An acidic, exposed protein surface poses a hard chemical problem: its carboxylates are well solvated, and a binder must compensate for the water it displaces. The site on this target, an ArsR/SmtB family metalloregulator from Paenibacillus, mixed many such groups with a few nonpolar side chains.

Target sequence: MKILLTLEKTANIFKLMGDKNRLTILCLLREKELCVCEIVDFLQTSQSNISQHMRKLKDGGLVKESKRGQWVHYSLTEEFEYFNELIDTLPADIKKDLDQLKPKCTC

The binder was a 116-residue nanobody, numbered sequentially rather than by an antibody scheme.

Starting sequence: QVQLQESGGGLVQPGGSLRLSCAASGDVSSIFSIGWYRQSPGKQRELVATISATGKARHVYSVKGRFTISRENAKNAWYLQMNSLKPEDTGVYYCHALLYTYTSSWGQGTQVTVSS

Computed backbone of the complex, before any changes:
């Protein structure tokens, strides 16, 4: 066997992942489902900037939404599994930082 | 094309154990990754665990230490050992095959009910 992704789709995904904020978001979502305000608290950037990133990730097929009450939550798509081993090679342990997150919002 | 058949679900008391099985047929050499997903009443289907073709397993936080995904290469079968079961684990559990061809297959699901 060979792993065969279309080169066009793979290239588009790499472009999406080649942004520091989007890569960080994907690493966070590997650990647990999050809403926009929790992502904002972790990355310490504007909510509008994070919302733009989430739209790009959703349009690219890497994240999916679910509505819980009044809040939208994000999780990774099943297709993201193609990239999990690549992420595993990164020299960062984001899980401890995420466990210590105390969000200012309730979602 | 790959076909998946789950088995091993049932009714169990809190603290109990179950072992789910996923048997694959068809073009099984095309399987990139196997995952277990679950759907609780009123919720969306969520990831539980995955195992890659090289045998690398990943479990979501809520089941880590209680559930173990594994595979038996000789039988084209994958397992989810579920220990220390809680009522919140109740749901339909689905086996999912992600294929090297950018396509996927789902099993039909097996019910797990954790209730006293």
């Amino acid at each position: 066997m060979k792993i065969l992704l279309t080169l066009e789709k793979t290239a588009n995904i790499f472009k999406l992942m080649g942004d520091k904020n989007r890569l960080t978001i994907l690493c966070l979502l590997r650990e647990k489902e999050l809403c926009v305000c929790e992502i904002v608290d972790f990355l310490q950037t504007s909510q509008s900037n994070i919302s733009q990133h989430m739209r790009k990730l959703k349009d690219g097929g890497l994240v999916k939404e679910s509505k819980r009450g009044q809040w939208v939550h994000y999780s990774l798509t099943e297709e993201f599994e193609y990239f999990n081993e690549l992420i595993d090679t990164l020299p960062a342990d984001i899980k401890k930082d995420l466990d210590q997150l105390k969000p200012k919002c309730t979602c | 094309q790959v076909q998946l058949q789950e088995s091993g679900g049932g009714l169990v008391q809190p603290g109990g154990s179950l072992r789910l099985s996923c048997a694959a047929s068809g073009d099984v050499s095309s399987i990139f990754s196997i995952g277990w997903y679950r759907q609780s009443p009123g919720k969306q289907r969520e990831l539980v665990a995955t195992i890659s073709a090289t045998g690398k397993a990943r479990h979501v936080y809520s089941v880590k230490g209680r559930f173990t995904i594994s595979r038996e290469n000789a039988k084209n079968a994958w397992y989810l050992q579920m220990n220390s079961l809680k009522p919140e684990d109740t749901g339909v559990y689905y086996c999912h095959a992600l294929l090297y061809t950018y396509t996927s297959s789902w099993g039909q699901g097996t019910q797990v009910t954790v209730s006293s």

All structures and binding effects described here were inferred by computation, not observed. Each variant was made from the baseline, meaning the best design up to that point.

## Variant 1

Lys56Asp/Tyr100Trp/Thr103Asp altered CDR2 and CDR3. Lys56 had formed a salt bridge with target Asp88, Tyr100 had no steady contact, and Thr103 grazed target Tyr82. With these changes, engagement was predicted to be severely impaired. No reliable pose emerged. Aspartate at 56 may have been repelled by its acidic neighbours on the target, though that change was not tested alone.

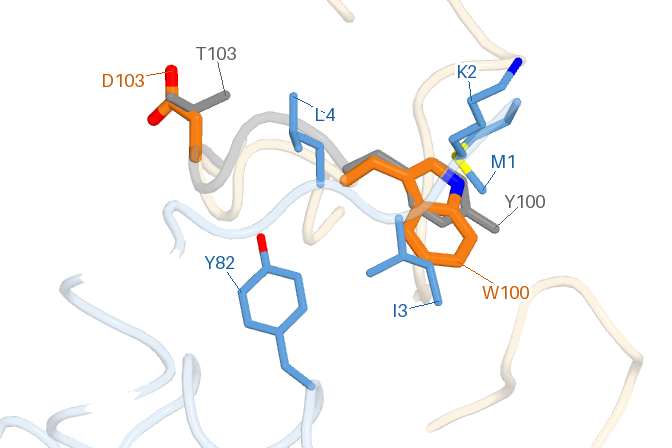
Tyr100Trp/Thr103Asp overlaid on the earlier pose, with old side chains gray, new ones orange, and target Met1 to Leu4 and Tyr82 blue. Throughout, dashed lines are the polar contacts of just the one model drawn; the text follows the consensus of the predictions, so the two can differ.

## Variant 2

Tyr102Pro/Thr103Ser changed adjacent CDR3 residues. Tyr102 had lain against target Thr6, Lys9, Glu79 and Tyr82, hydrogen bonding through its backbone to the last, which Thr103 only brushed. Carrying this pair, the nanobody was predicted to be a stronger binder, and it became the baseline.

Pro102 rested on target Leu4, Leu5 and Tyr82, while Ser103 lightly touched target Lys2 and Tyr82. Binder Arg58 traded its salt bridge with target Asp88 for a hydrogen bond to the target's Arg30 backbone, and binder Tyr61 gained bonds to target Glu31 and Asp99. Proline may have stiffened the loop against the target's nonpolar N-terminal residues, although serine could share the credit.

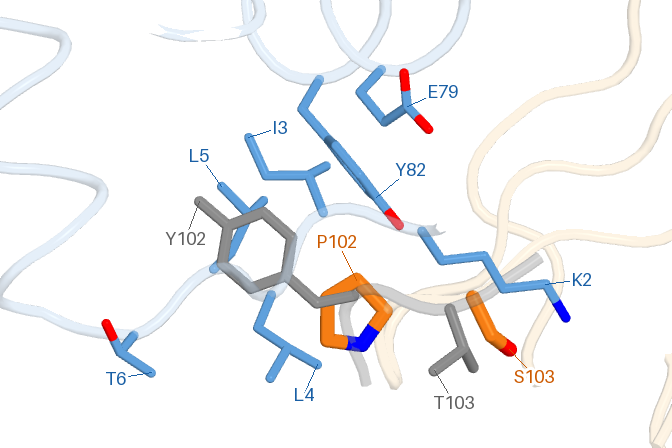
Tyr102Pro/Thr103Ser with target Lys2 to Thr6, Glu79 and Tyr82.

## Variant 3

Next came Arg58Lys/Leu99Lys/Ser104Pro. Arg58 had bonded to the target's Arg30 backbone despite their like charges, paired with target Glu81 and contacted target Asn84. Leu99 bonded through its backbone to target Tyr82, and Ser104 had no regular partner. The model suggested that these changes greatly hindered recognition, and it could not place the binder confidently. Lysine keeps arginine's charge but perhaps not its spread of contacts, and either CDR3 change could have disturbed that loop.

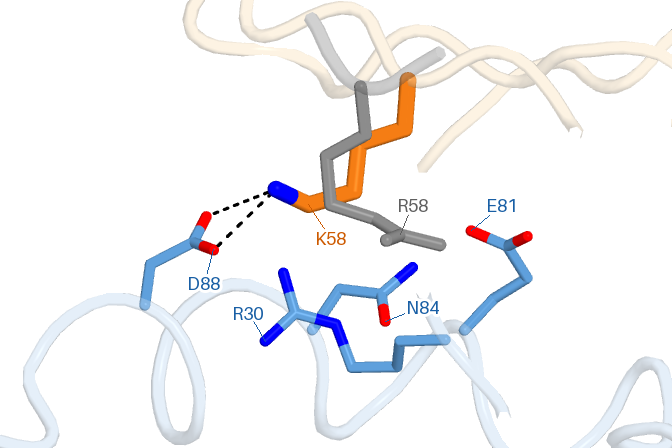
Arg58Lys with target Arg30, Glu81, Asn84 and Asp88.

## Variant 4

Phe32Arg/Ser103Asp replaced a CDR1 ring that leaned on target Tyr82 and a serine that skimmed target Lys2 and Tyr82. Predicted binding worsened sharply, with no dependable pose. Both changes put charge near the target's aromatic ring, where shedding water was probably costly.

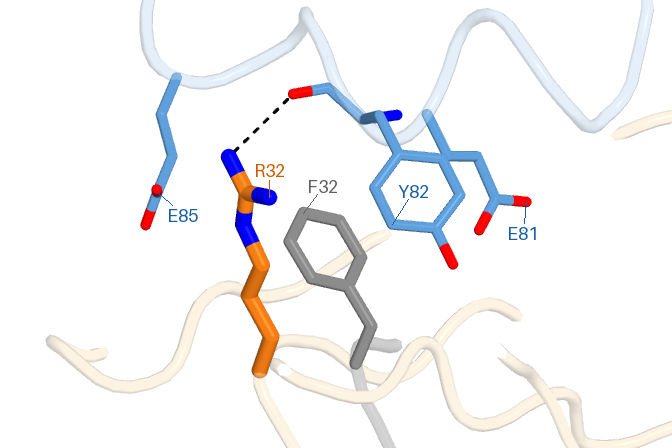
Phe32Arg beside target Glu81, Tyr82 and Glu85.

## Variant 5

Phe32Leu/Thr50Val/Ser104Pro involved all three CDRs. Phe32 had contacted target Tyr82, Thr50 hydrogen bonded to target Glu81, and Ser104 made no lasting contact. In the model, the combination appeared to leave the nanobody much worse at binding, without a convincing pose. Valine resembles threonine in shape but lacks the hydroxyl that a carboxylate can accept a bond from. That loss, the missing ring or the proline could each have mattered.

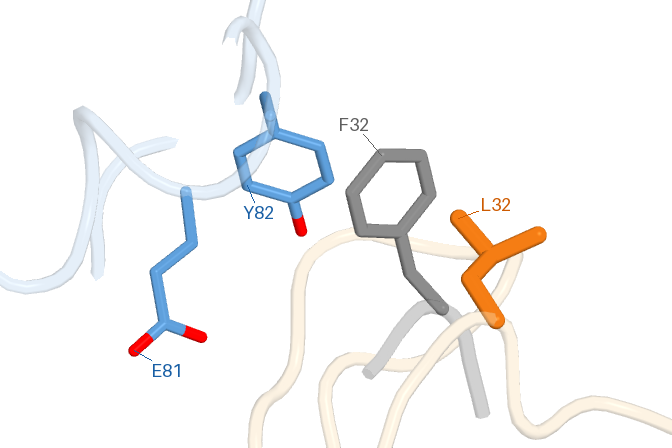
Phe32Leu beside target Glu81 and Tyr82.

## Variant 6

His96Asn/Pro102Leu/Ser103Asn stayed within CDR3. His96 had rested on target Glu78, Pro102 on target Leu4, Leu5 and Tyr82, and Ser103 lightly on target Lys2 and Tyr82. With these changes, engagement was expected to be heavily impaired.

Asn96 scarcely reached target Glu78, Asn103 grazed target Tyr82, and binder Ser52 lost its hydrogen bond to target Glu85. Leu102 kept proline's partners and added a backbone bond to target Tyr82, so the cost may have come from a looser loop or thinner packing at 96.

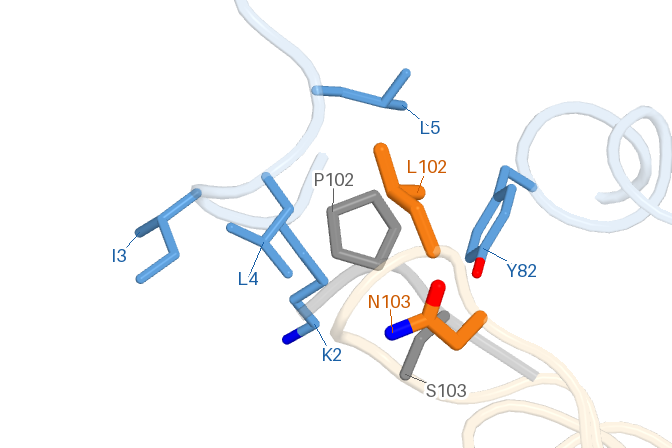
Pro102Leu/Ser103Asn with target Lys2 to Leu5 and Tyr82.

## Variant 7

Ser52His/Thr54His/Leu98Lys replaced two CDR2 residues hydrogen bonded to target Glu85 and a leucine lying against target Glu81 and Tyr82. Carrying them, the nanobody was computed to be a far weaker binder than the baseline. Its placement was uncertain. The histidines may have been too bulky, and lysine may have brought charge into a spot suited to nonpolar packing.

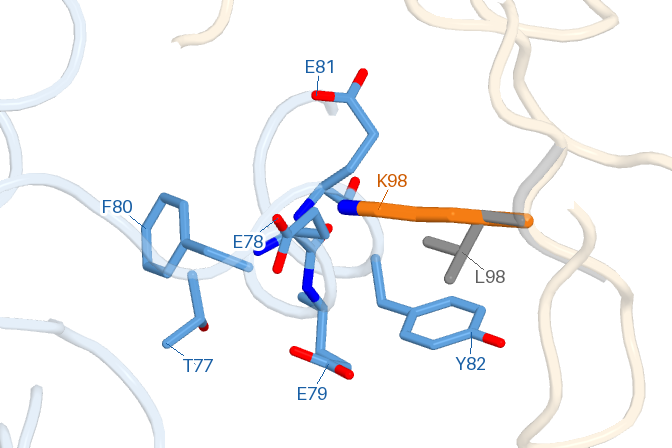
Leu98Lys overlaid on the earlier pose, with target Thr77 to Tyr82.

## Variant 8

Lys56Ser/Arg58Leu/Leu99Gly shortened three side chains. Lys56 had touched target Glu85, Arg58 engaged target Arg30, Glu81 and Asn84, and the Leu99 backbone bonded to target Tyr82. The model suggested that recognition was strongly hindered.

Ser56 and Gly99 kept their predecessors' contacts, but Leu58 merely lay against target Arg30 and Asn84. Binder Thr50 moved its hydrogen bond from target Glu81 to Asn84, binder Ser33 and Tyr37 bonded to that glutamate instead, and binder Pro102 left target Tyr82. The new bonds apparently did not repay the lost ones, and glycine may have loosened CDR3.

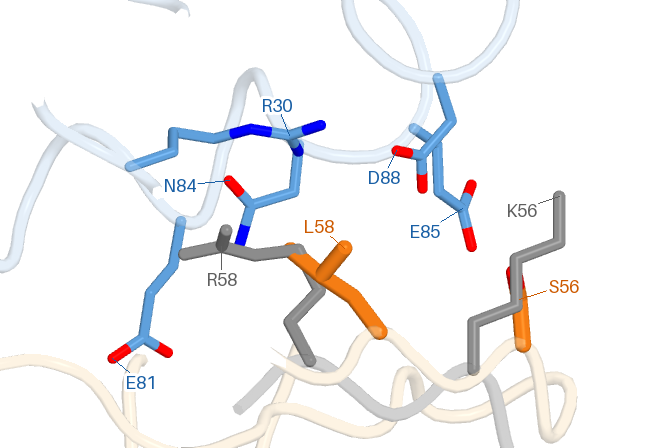
Lys56Ser/Arg58Leu with target Arg30, Glu81, Asn84, Glu85 and Asp88.

## Variant 9

Before Phe32Tyr/Thr54Arg/Leu99Phe, the Phe32 ring and Leu99 backbone had both met target Tyr82, and Thr54 had hydrogen bonded to target Glu85. Modelled binding improved, making this variant the baseline.

Tyr32 kept the ring contact and added a hydrogen bond to the target's Tyr82 backbone. Phe99 retained its backbone bond, while Arg54 only brushed target Glu85. Binder Ser33 gained a bond to target Glu81, Ser52 lost its bond to target Glu85, and Pro102 left target Leu4. The added hydroxyl was a plausible source of the gain, but it was not isolated.

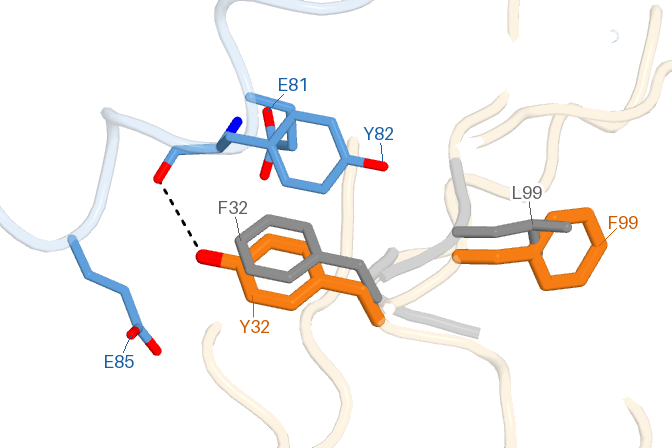
Phe32Tyr/Leu99Phe with target Glu81, Tyr82 and Glu85.

## Variant 10

Thr50Ile/Arg58Ile/Ser104Tyr followed. Thr50 had bonded to target Glu81, Arg58 now lay against target Arg30 and Asn84, and Ser104 paired backbones with target Met1. With these changes, engagement was predicted to be greatly impaired.

Both isoleucines contacted target Asn84, with Ile58 also reaching target Glu85 and Asp88, and Tyr104 added packing against target Met1, Ile3 and Glu78. Binder Tyr37 and Gly42 gained hydrogen bonds, but those from binder positions 32, 33 and 50 disappeared. Extra nonpolar contact seemed a poor exchange on so acidic a helix.

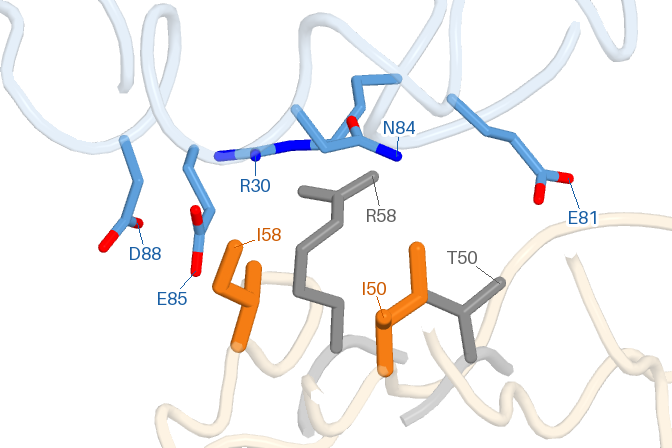
Thr50Ile/Arg58Ile with target Arg30, Glu81, Asn84, Glu85 and Asp88.

## Variant 11

Val28Ala/Ile34Leu/Ala53Ser changed CDR1 and CDR2 residues that had no persistent target contact. In the model, the nanobody appeared about as good at binding as before, and the baseline was kept. The new residues also stayed clear, while binder Pro102 shifted its packing from target Leu5 to Ile3. These modest changes were probably tolerated because they lay outside the contact surface.

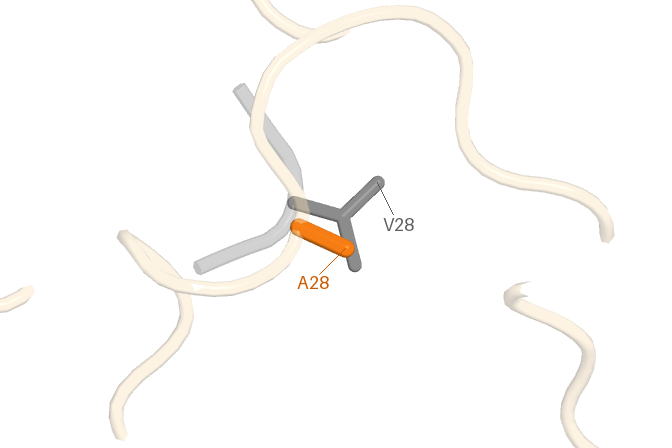
Val28Ala, with no target residue near enough to draw.

## Variant 12

Tyr32Phe/Pro102Phe/Ser103Thr altered three neighbours of target Tyr82. Tyr32 and the Ser103 backbone had hydrogen bonded to that residue, while Pro102 lay against it and target Leu5 and paired backbones with target Ile3. Carrying these changes, the nanobody was predicted to be a much weaker binder.

Phe32 touched target Glu81 and Tyr82 without the hydrogen bond. Phe102 moved to target Thr6 and Lys9 and made a backbone bond to target Tyr82, which Thr103 only grazed. Binder Tyr61 and Lys64 lost their bonds to target Glu31. Both the missing hydroxyl and a repositioned CDR3 may have contributed.

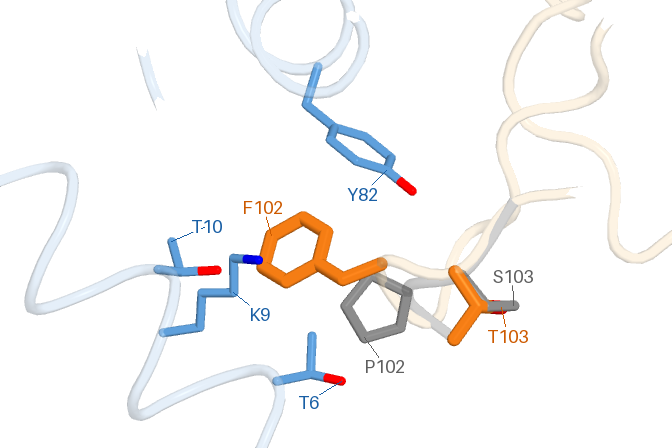
Pro102Phe/Ser103Thr with target Thr6, Lys9, Thr10 and Tyr82, the old binder overlaid on the new pose.

## Variant 13

In Arg54Lys/Leu98Gln/Phe99Thr, the original arginine had skimmed target Glu85, the leucine had covered target Glu81 and Tyr82, and the phenylalanine backbone had bonded to that tyrosine. The model suggested that recognition was badly hindered and gave no trustworthy pose. As in variant 7, a polar residue at binder position 98 may have spoiled the packing, though other changes accompanied it both times.

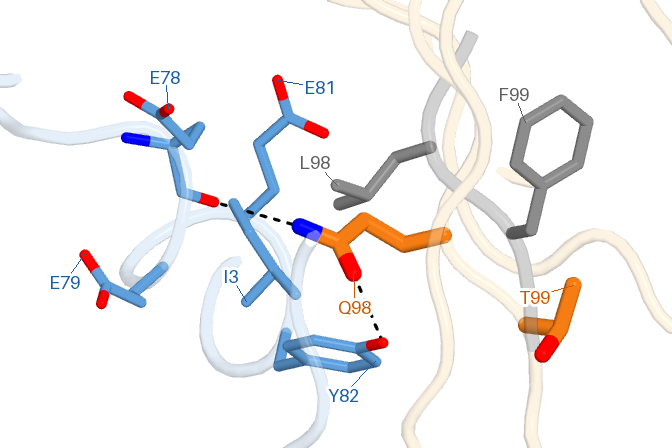
Leu98Gln/Phe99Thr with target Ile3, Glu78, Glu79, Glu81 and Tyr82.

## Variant 14

Arg54Glu/Arg58Pro/Ser103Phe replaced an arginine grazing target Glu85, another resting on target Arg30 and Asn84, and a serine whose backbone bonded to target Tyr82. Computed binding worsened greatly, and the pose was unresolved. Charge repulsion at 54, backbone strain at 58 and crowding at 103 were all possible causes.

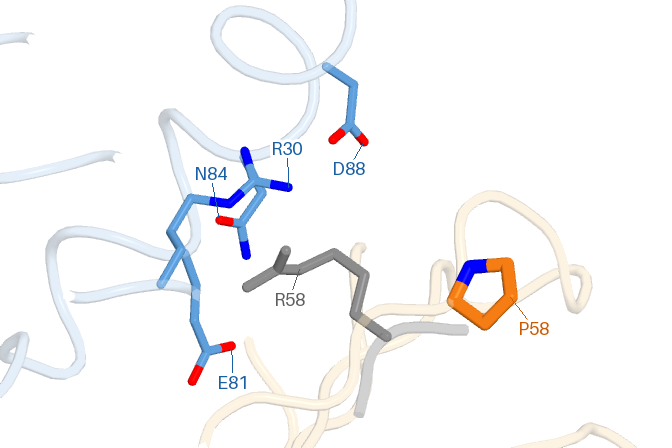
Arg58Pro with target Arg30, Glu81, Asn84 and Asp88.

## Variant 15

Ala53Ser/Ala57Thr/Thr101Glu changed CDR2 and CDR3 residues with no steady target partners. In the model, they appeared to leave the nanobody better at binding, and all three entered the baseline.

None of the new residues made a lasting contact. Binder Lys56 gained packing against target Asp88 and Pro102 against target Ile3, while Ser33 lost its packing against target Glu81. These contacts did not clearly explain the gain, which may have been indirect.

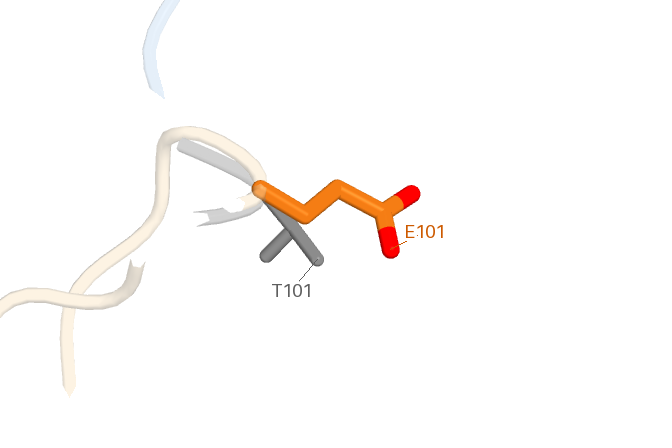
Thr101Glu, with no target residue near enough to draw.

## Variant 16

Lys56Ser/Ser103Thr replaced the lysine resting on target Asp88 and the serine bonded through its backbone to target Tyr82. With this pair, engagement was expected to be impaired. Ser56 touched target Glu85 instead, Thr103 barely reached target Tyr82, and binder Pro102 and Ser104 lost their backbone bonds to target Ile3 and Met1. Threonine's branch may have shifted CDR3, though losing a positive charge near the acidic helix could also have counted.

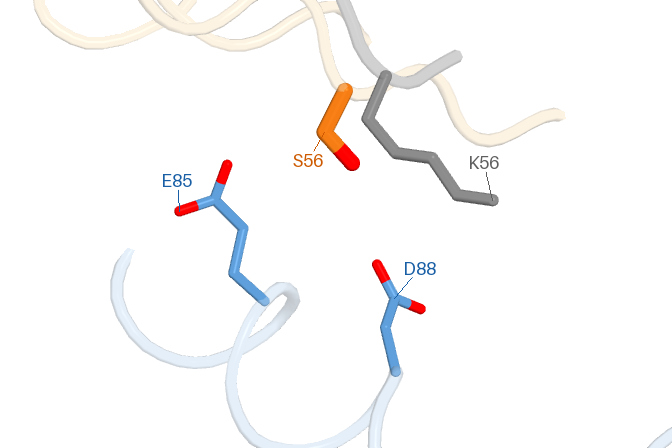
Lys56Ser beside target Glu85 and Asp88.

## Variant 17

Pro102Tyr/Ser103Thr restored the starting pair. Pro102 had contacted target Ile3, Leu5 and Tyr82, pairing backbones with the first, and Ser103 had bonded to the last. Carrying the reversal, the nanobody was predicted to be a weaker binder than the baseline.

Tyr102 spread over target Thr6, Lys9, Ile13, Glu79, Tyr82 and Phe83 and hydrogen bonded to target Thr10 and Tyr82. Thr103 kept the backbone bond, and binder Glu101 formed a salt bridge with target Lys2. However, the pairing with target Ile3 vanished, as did binder Arg58's bond to target Arg30. Loop geometry seemed to matter more than breadth of contact.

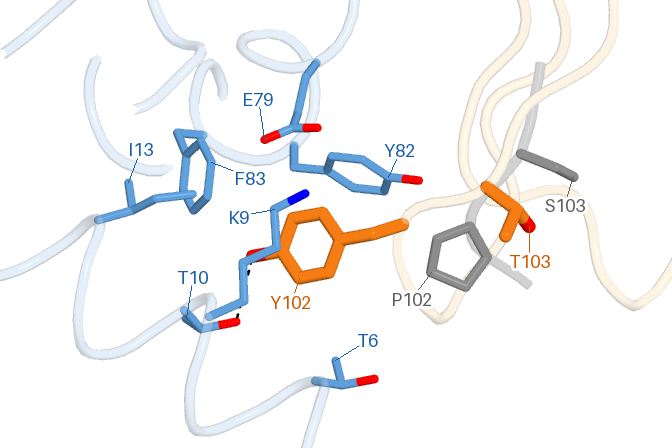
Pro102Tyr/Ser103Thr with target Thr6, Lys9, Thr10, Ile13, Glu79, Tyr82 and Phe83.

## Variant 18

Ser33Pro/Ser52Thr changed serines that had lightly touched target Glu81 and Glu85, respectively. The model suggested that the pair severely hindered recognition, leaving no reliable pose. Such faint contacts did not explain the loss. Proline may have distorted CDR1, or threonine may have crowded CDR2.

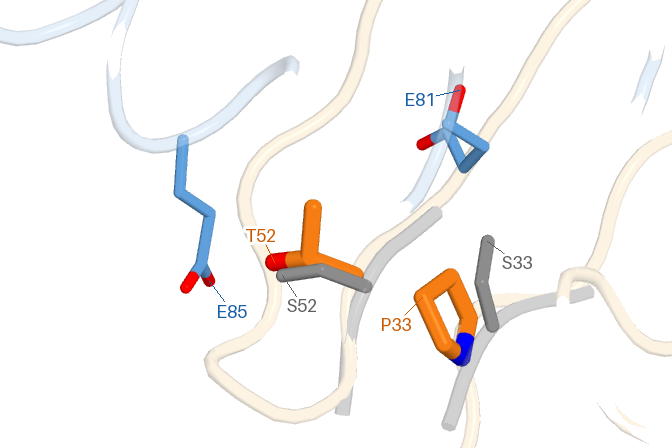
Ser33Pro/Ser52Thr overlaid on the earlier pose, with target Glu81 and Glu85.

## The resulting design

Variant 15 was the best overall, with a confidently modelled interface and far better predicted binding than the start. It carried Phe32Tyr/Ala53Ser/Thr54Arg/Ala57Thr/Leu99Phe/Thr101Glu/Tyr102Pro/Thr103Ser.

Final sequence: QVQLQESGGGLVQPGGSLRLSCAASGDVSSIYSIGWYRQSPGKQRELVATISSRGKTRHVYSVKGRFTISRENAKNAWYLQMNSLKPEDTGVYYCHALFYEPSSSWGQGTQVTVSS

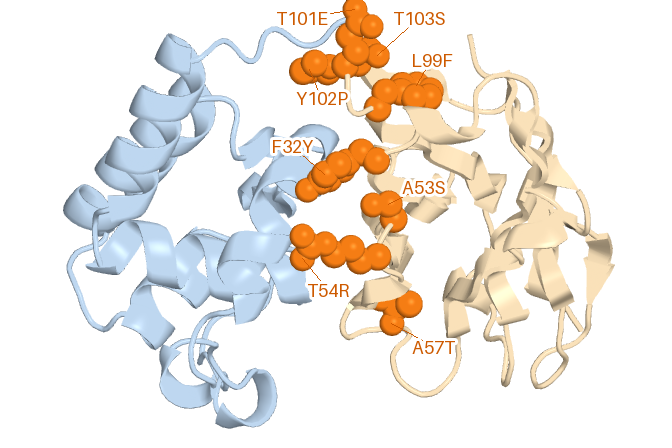
The whole final complex, with the target pale blue, the binder pale orange and side chains that differ from the start as orange spheres.

## What this target wants

The predictions favored surrounding target Tyr82 with a hydroxyl-bearing ring at binder position 32, a nonpolar side chain at 98, and backbone hydrogen bonds from 99 and 103. They preferred rigid proline at 102 beside small serine at 103, with CDR3 pairing backbones with target Met1 and Ile3.

Along the acidic helix, they favored a hydroxyl at binder position 50 for target Glu81, arginine at 58 for target Arg30, Glu81 and Asn84, and lysine at 56 near target Asp88. Binder Tyr37, His96 and Trp106 covered target Glu78, while binder Tyr61 and Lys64 held target Glu31.

They disfavored charge at binder positions 32 and 103, polar residues at 98, aliphatic replacements at 50 and 58, larger residues at 102 and 103, and proline at 33, 58 or 104. Because every variant combined changes, these preferences were better supported as combinations than as rules for single positions.